# Fitting a nanobody to a hydrophobic site with charged edges

A surface rich in methionines and aromatic rings, with acidic and polar side chains close by, poses a double problem: a binder must cover the greasy parts without stranding the charges. Here that surface belonged to a Bacteroidota protein containing an Activator of Hsp90 ATPase homologue 1/2-like C-terminal domain.

Target sequence: MTQIQVTANIQASIQQVWDCWTQAEHVKHWNFASEDWHCPEAQNTLKEGKEFHYTMAAKDGSFSFDFWGTFTQIDPLKNLEITLGDGRRVSVQFVTEGEGVWVKESFEPESQNPEEMQKMGWQMILDNFKKYVESIS

Starting nanobody (VHH): QVQLQESGGGLVQAGGSLRLSCAASGYIYGTNYIGWYRQAPGKEREFVAAIFSTGIVIYADSVKGRFTISRDNAKNTVYLQMNSLKPEDTAVYYCAALLDARLKRRYWGQGTQVTVSS

Modelled complex:
Amino acid sequence: MTQIQVTANIQASIQQVWDCWTQAEHVKHWNFASEDWHCPEAQNTLKEGKEFHYTMAAKDGSFSFDFWGTFTQIDPLKNLEITLGDGRRVSVQFVTEGEGVWVKESFEPESQNPEEMQKMGWQMILDNFKKYVESIS
Amino acid sequence: QVQLQESGGGLVQAGGSLRLSCAASGYIYGTNYIGWYRQAPGKEREFVAAIFSTGIVIYADSVKGRFTISRDNAKNTVYLQMNSLKPEDTAVYYCAALLDARLKRRYWGQGTQVTVSS
Repeated sequence: MTQIQVTANIQASIQQVWDCWTQAEHVKHWNFASEDWHCPEAQNTLKEGKEFHYTMAAKDGSFSFDFWGTFTQIDPLKNLEITLGDGRRVSVQFVTEGEGVWVKESFEPESQNPEEMQKMGWQMILDNFKKYVESIS
Repeated sequence: QVQLQESGGGLVQAGGSLRLSCAASGYIYGTNYIGWYRQAPGKEREFVAAIFSTGIVIYADSVKGRFTISRDNAKNTVYLQMNSLKPEDTAVYYCAALLDARLKRRYWGQGTQVTVSS
């Protein structure tokens, strides 16, 4: 089973990168598809076997859905593994290098869309994360 | 409610052209991407083309060079220009939006029939 990887180099401390990825207050600021959407509610328990649930909503109130998964392995400041609600696995590595942190996100592709399309979509969300973290650093 | 509405299908001779339209609600139009898929009788629905909010486009190999996807932000509409049509392009064409590129969930239109006669 081949996983697809997206990466970003984030000019911030490893603690700040980790906190922004894992704390629901921060997730609400970067985890949405476009400017017409927001994440009005987010909850998680950062422990192996526990779930996260991030509500994605259109700003006009016309539509919402739950982006959710289960934490399957947590190695603080280094690695996070999850299983999404649809059963696909995702791993996120955090690697300090020089003055920045590489975030390396690997995910199992779904079968209906080209892998290139999926990679670009996942990269866009990761780039939004980078933008957010650097804006508060 | 999320709504996508396809139009522009019809019967055309091989070698001809058709332009499909997908009108979308404002919020669905602002997602990461909108794409076209098609389903021929007895086959599974397959990817045709997609356009990202950034303007990047992706085509299935079977339509590269013949089909062009574009968007009109003022009308919240995505277009599929289909040229050099072949009988194997006969299918119901659907537009769909993927609200979060990390999920399998798609919001589908009702479909429009394209028939290419030999």

The structures were computed, and every effect on binding was a judgment from a model's assessment of the interface, with nothing measured. Residues are numbered sequentially along each chain, not by an antibody scheme. All replacements were made in the binder, each time starting from the baseline, meaning the best design so far.

## 1. Y29->R

Binder Y29, in CDR1, had no steady contact with the target. With arginine there, predicted affinity rose, and this design became the baseline.

R29 only grazed target D36, but binder Y27 gained a hydrogen bond to that aspartate, and binder G30 a backbone hydrogen bond to target W37. A positive charge near an acidic loop may have helped CDR1 settle.

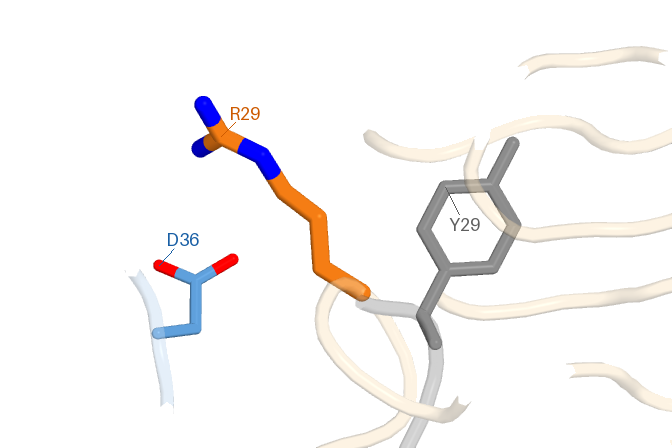
Y29->R near target D36, with the old side chain gray, the new one orange and the target's residues blue. Only one of the repeated predictions is pictured each time, with dashes for its possible hydrogen bonds; the description keeps to bonds found in a majority of the models.

## 2. R102->Y

In CDR3, R102 hydrogen-bonded to target N31, made a backbone hydrogen bond to R88 and lay against F67, W122 and I125. The tyrosine design was predicted to bind worse and was dropped.

Y102 added target M56 and F65 to those partners but lost the R88 bond. The binder also shifted, losing hydrogen bonds to target S34 and N113. In these surroundings, accommodating the ring may have cost more than its packing returned.

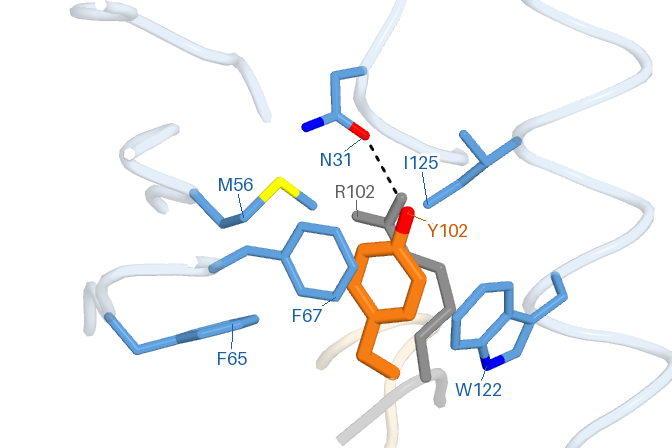
R102->Y among target N31, M56, F65, F67, W122 and I125.

## 3. F52->L and R102->Y

F52, in CDR2, rested on target M117, M120 and M124, while binder R102 reached target N31, R88, F67, W122 and I125. Replacing both left the design behind the baseline in the prediction.

Of the three methionines, L52 retained only M120. Y102 sat among the hydrophobic residues without bonding to target N31, and the pose moved. Poorer coverage of the methionine-rich helix plausibly contributed.

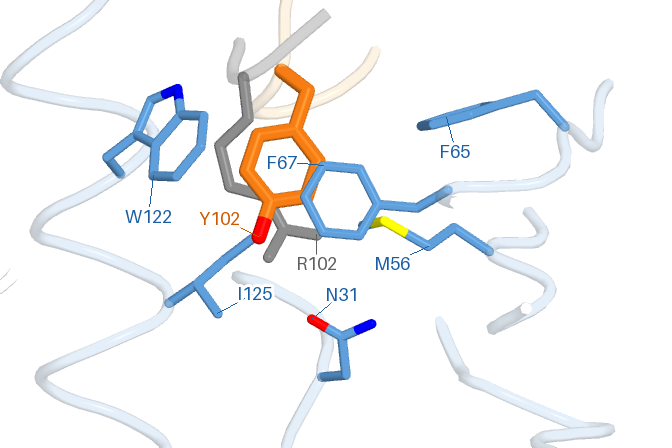
R102->Y with target N31, M56, F65, F67, W122 and I125.

## 4. L99->K and K104->T

Within CDR3, L99 leaned on target W37, F63 and F65, and K104 lay along target D86, R88 and E110. Predicted binding was far weaker, so neither replacement was kept.

K99 still met target W37 and F63, whereas T104 merely brushed F65 and R88. The pair put a charge beside aromatic rings and removed one from beside acids, and either could explain the loss.

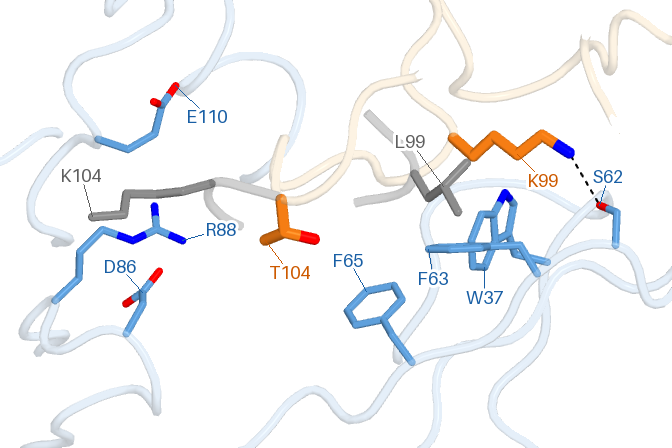
L99->K and K104->T with target W37, F63, F65, D86, R88 and E110.

## 5. Y27->K and G30->D

Binder Y27 hydrogen-bonded to target D36 and touched D60, and binder G30 made backbone hydrogen bonds to target S34 and W37. Together these CDR1 replacements were predicted to impair binding, and the baseline stood.

K27 formed a salt bridge with target D36, but D30 brought a negative charge close to the same aspartate and lacked glycine's backbone bonds. Those costs may have outweighed the new ion pair.

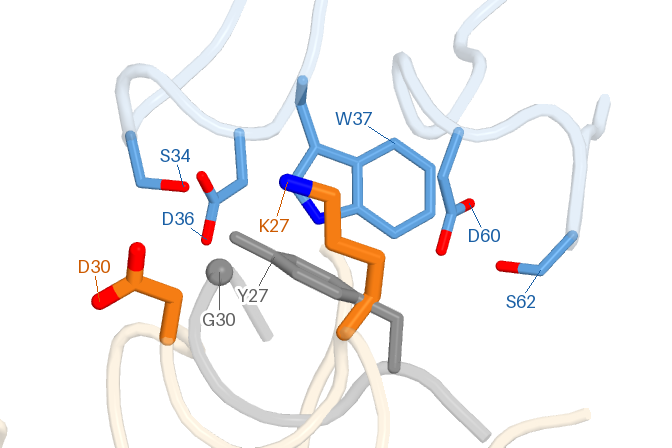
Y27->K and G30->D beside target S34, D36, W37 and D60.

## 6. L99->K

This time the leucine facing target W37, F63 and F65 was replaced alone. Predicted affinity fell sharply, and leucine stayed.

K99 touched only target W37, and the salt bridge from binder R106 to target E110 disappeared. This replacement thus sufficed for a large predicted loss without any change at 104. The aromatic patch probably prefers a compact, branched hydrophobe to a long, flexible chain, particularly a charged one.

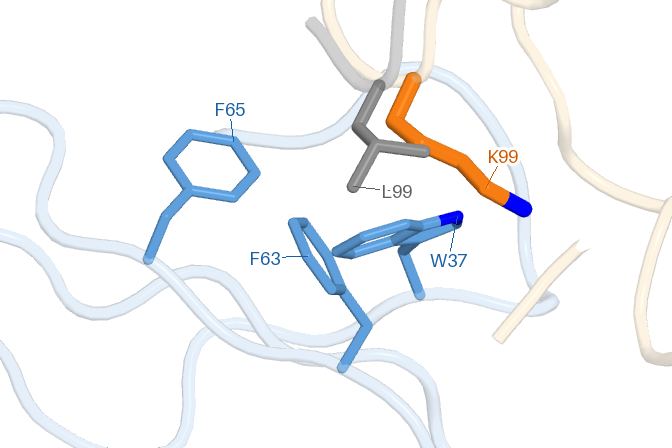
L99->K against target W37, F63 and F65.

## 7. F52->M and L103->Y

Binder F52 covered the target's three helical methionines, and L103, in CDR3, contacted target F65 and F67. The design came out behind in the prediction and was set aside.

M52 reached only target M120. Y103 had the same partners as leucine, while binder L99 lost target F65. The larger ring apparently added little as helix coverage shrank, though the two effects were not separated.

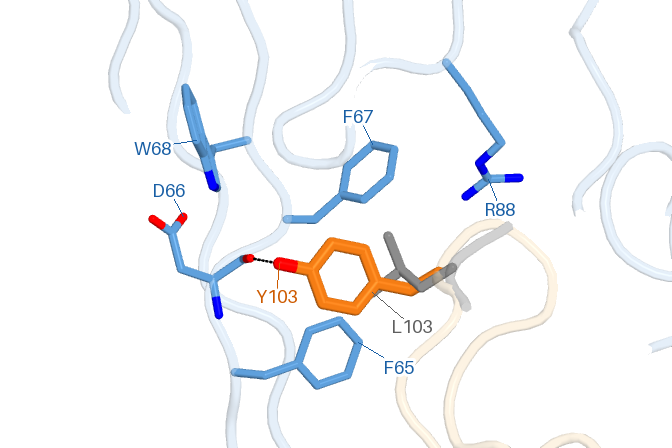
L103->Y near target F65, D66, F67, W68 and R88.

## 8. L99->M and R102->Y

L99 sat against target W37, F63 and F65, and R102 bonded to target N31 and R88 beside F67, W122 and I125. With both replaced, the nanobody was predicted to bind much worse, leaving the baseline unchanged.

M99 made a backbone hydrogen bond to target W37 but left both phenylalanines. Y102 made the same contacts as in design 2, and the pose shifted. The loss exceeded that with tyrosine alone, suggesting that shape mattered at 99 as well as hydrophobicity.

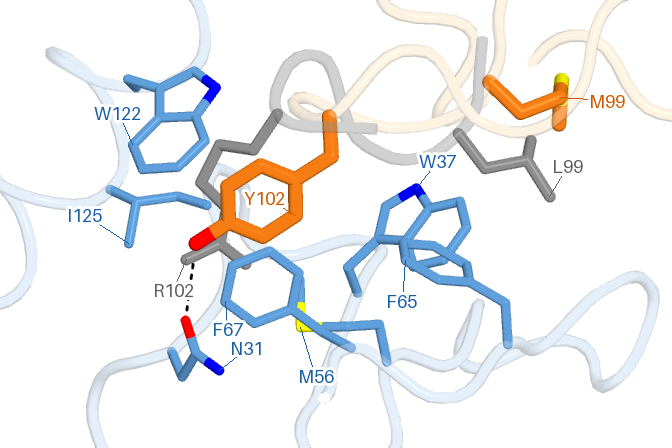
L99->M and R102->Y with target N31, W37, M56, F65, F67, W122 and I125.

## 9. N32->F

N32, in CDR1, made only glancing contact with target A33, G121 and M124. Phenylalanine weakened predicted binding and was not carried forward.

F32 did settle against target G121 and M124, and binder R29 gained a salt bridge to target D36. However, binder G30 lost its bond to target S34, and binder L103 lost target F67. The added bulk may have disturbed neighboring loops.

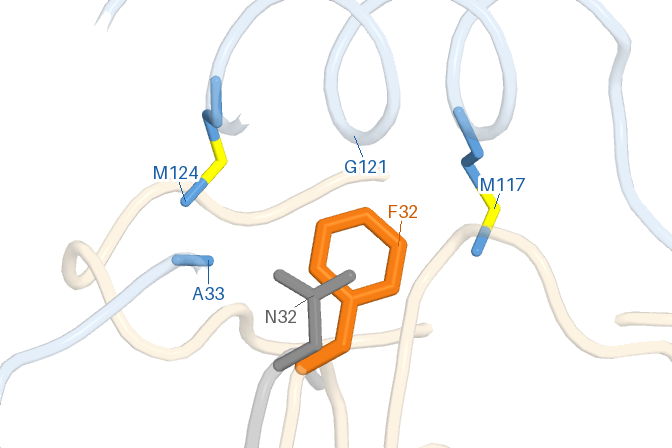
N32->F beside target A33, M117, G121 and M124.

## 10. G30->K and D100->M

Binder G30 supplied backbone hydrogen bonds to target S34 and W37, while D100, in CDR3, lay against target F65. A large fall in predicted affinity followed, and both replacements were discarded.

M100 contacted target M56 as well as F65. K30 touched target D36 without the backbone bonds, and binder Y27 lost its hydrogen bond to D36. Both charges tried at 30 had now removed those backbone bonds, which hinted that glycine suited the loop, although neither was tested alone.

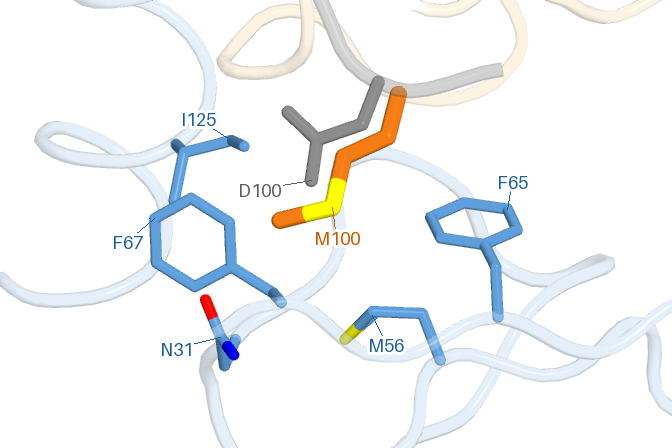
D100->M with target N31, M56, F65, F67 and I125.

## 11. A101->P

A101, in CDR3, rested on target G121. Predicted binding was essentially unchanged with proline, so the baseline kept alanine.

P101 reached target I125 as well as G121, while contacts elsewhere with target D60, F63 and F65 were lost. The gains and losses may simply have cancelled.

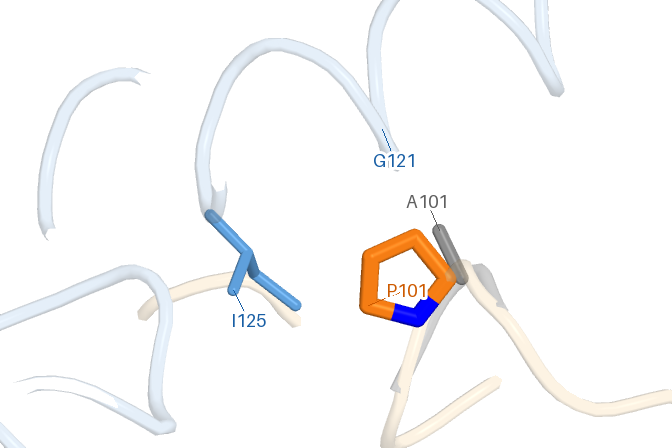
A101->P next to target G121 and I125.

## 12. D100->H and R102->Y

Binder D100 touched only target F65, and binder R102 bonded to target N31 and R88 while lying against F67, W122 and I125. This pair came out far ahead in the prediction and became the baseline, with R29 retained.

H100 spanned target W37, M56 and F65. Y102 kept the hydrogen bond to target N31 and contacted M56, F65, F67, W122 and I125. Nearby, binder L103 gained target F63, and binder K104 formed a salt bridge with target D86.

Only H100 distinguished this design from design 2, so histidine mattered when tyrosine was present. Exchanging a carboxylate for a largely neutral ring may have let the loop fit the hydrophobic surface without displacing the binder. Histidine was never tried alone.

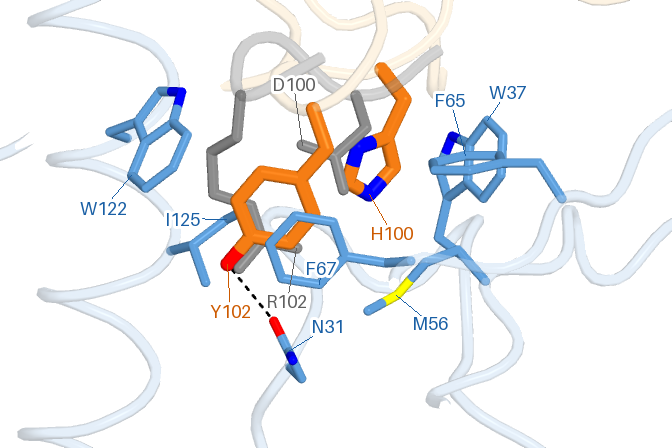
D100->H and R102->Y among target N31, W37, M56, F65, F67, W122 and I125.

## 13. F52->L and L103->S

In the new baseline, F52 still covered target M117, M120 and M124, and L103 touched target F63 and F65. These replacements were predicted to impair binding severely and were not adopted.

L52 lost target M124, and S103 lost target F63. Binder F47 also came away from target M117. Shrinking side chains on two hydrophobic patches probably loosened both.

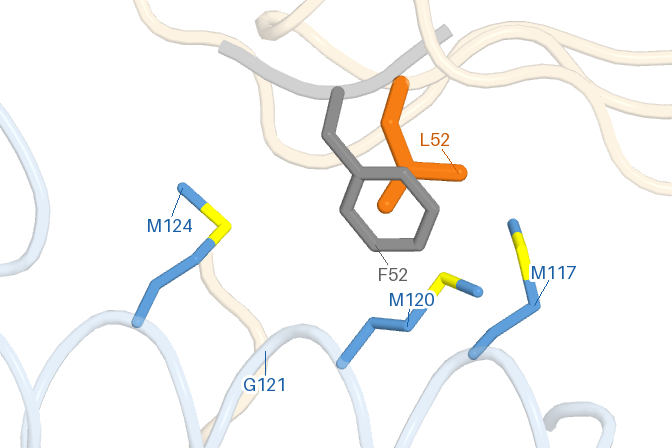
F52->L with target M117, M120, G121 and M124.

## 14. F52->L

Here the ring lying over target M117, M120 and M124 was replaced on its own. Predicted affinity fell, and phenylalanine remained.

L52 again missed target M124, and binder K104 lost its salt bridge to target D86. Neither leucine nor methionine at 52 ever reached M124, so the breadth of the ring probably mattered. The steeper fall in design 13 suggested that S103 carried a further cost.

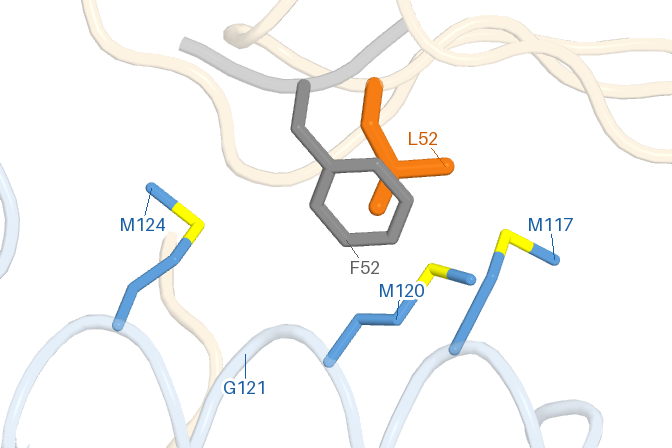
F52->L beside target M117, M120, G121 and M124.

## 15. L98->N and Y107->F

Near the ends of CDR3, L98 just brushed target N113, and Y107 did the same with target F63. The design was predicted to bind worse, so the baseline held.

Both new residues kept those faint contacts, and binder R29 gained contact with target D36. The contacts did not explain this result.

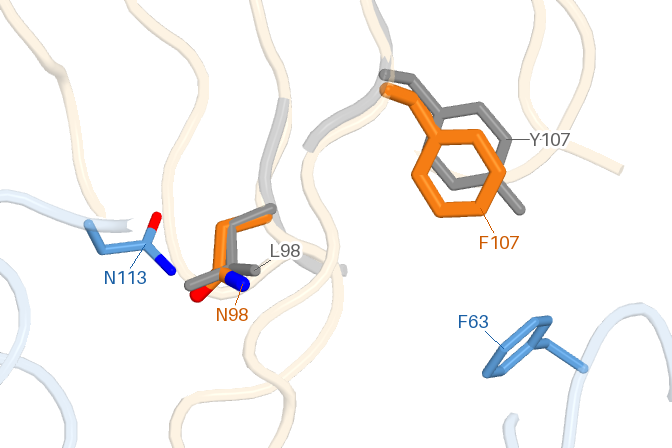
L98->N and Y107->F near target F63 and N113.

## 16. Y27->L and Y102->D

Binder Y27 lay against target D36, while binder Y102 hydrogen-bonded to target N31 amid M56, F65, F67, W122 and I125. Predicted binding became much weaker, and the pair was rejected.

L27 touched target D36, W37 and A58. D102 formed a salt bridge with target R88, but sat near the like charge of D86 and gave up all of tyrosine's packing as the pose shifted. Vacating that hydrophobic cluster was the likelier cause, though it was not isolated.

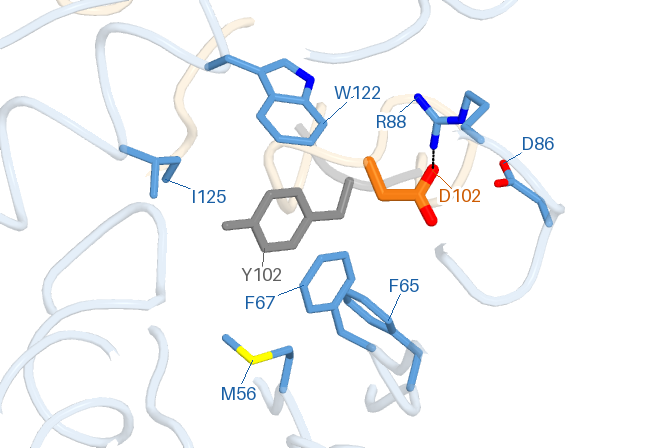
Y102->D with target M56, F65, F67, D86, R88, W122 and I125.

## What this target wants from a binder

Design 12 was the best overall. It carried Y29->R, D100->H and R102->Y, and was predicted to bind far better than the starting nanobody, with a confidently modelled interface.

Final sequence: QVQLQESGGGLVQAGGSLRLSCAASGYIRGTNYIGWYRQAPGKEREFVAAIFSTGIVIYADSVKGRFTISRDNAKNTVYLQMNSLKPEDTAVYYCAALLHAYLKRRYWGQGTQVTVSS

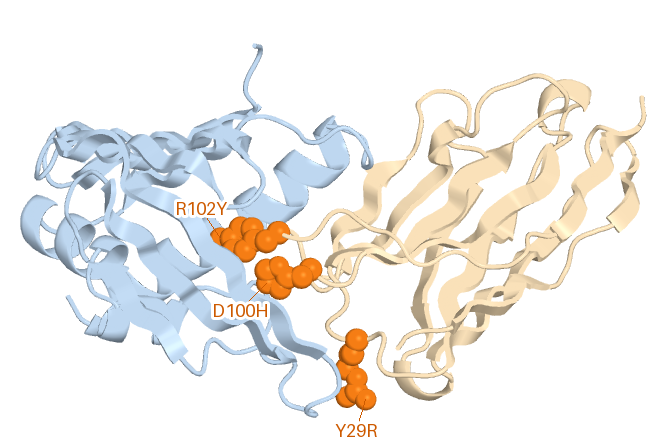
The final complex, with the target pale blue, the binder pale orange and side chains that differ from the start as orange spheres.

The predictions favored a CDR3 that covered the target's aromatic cluster with rings and branched hydrophobes. Binder H100 and Y102 did this together, with tyrosine also hydrogen-bonding to target N31, while leucines at 99 and 103 met target F63. Position 101 tolerated alanine or proline. Charge sat at the polar margin, where binder K104 paired with target D86 and binder R106 bonded to the backbone of target Q112.

On the methionine-rich helix, the predictions favored a broad ring at binder position 52, accompanied by Y33, F47, A50, I56 and I58. In CDR1 they favored arginine at 29, near target D36, and, less certainly, glycine at 30 for its backbone bonding.

They argued against lysine or methionine at 99, a smaller side chain at 52, a bulky ring at 32, and tyrosine at 102 while aspartate remained at 100. Paired replacements also cast doubt on serine at 103 and aspartate at 102. Extra contacts at one position often came with weaker predicted binding when the rest of the interface had to give way.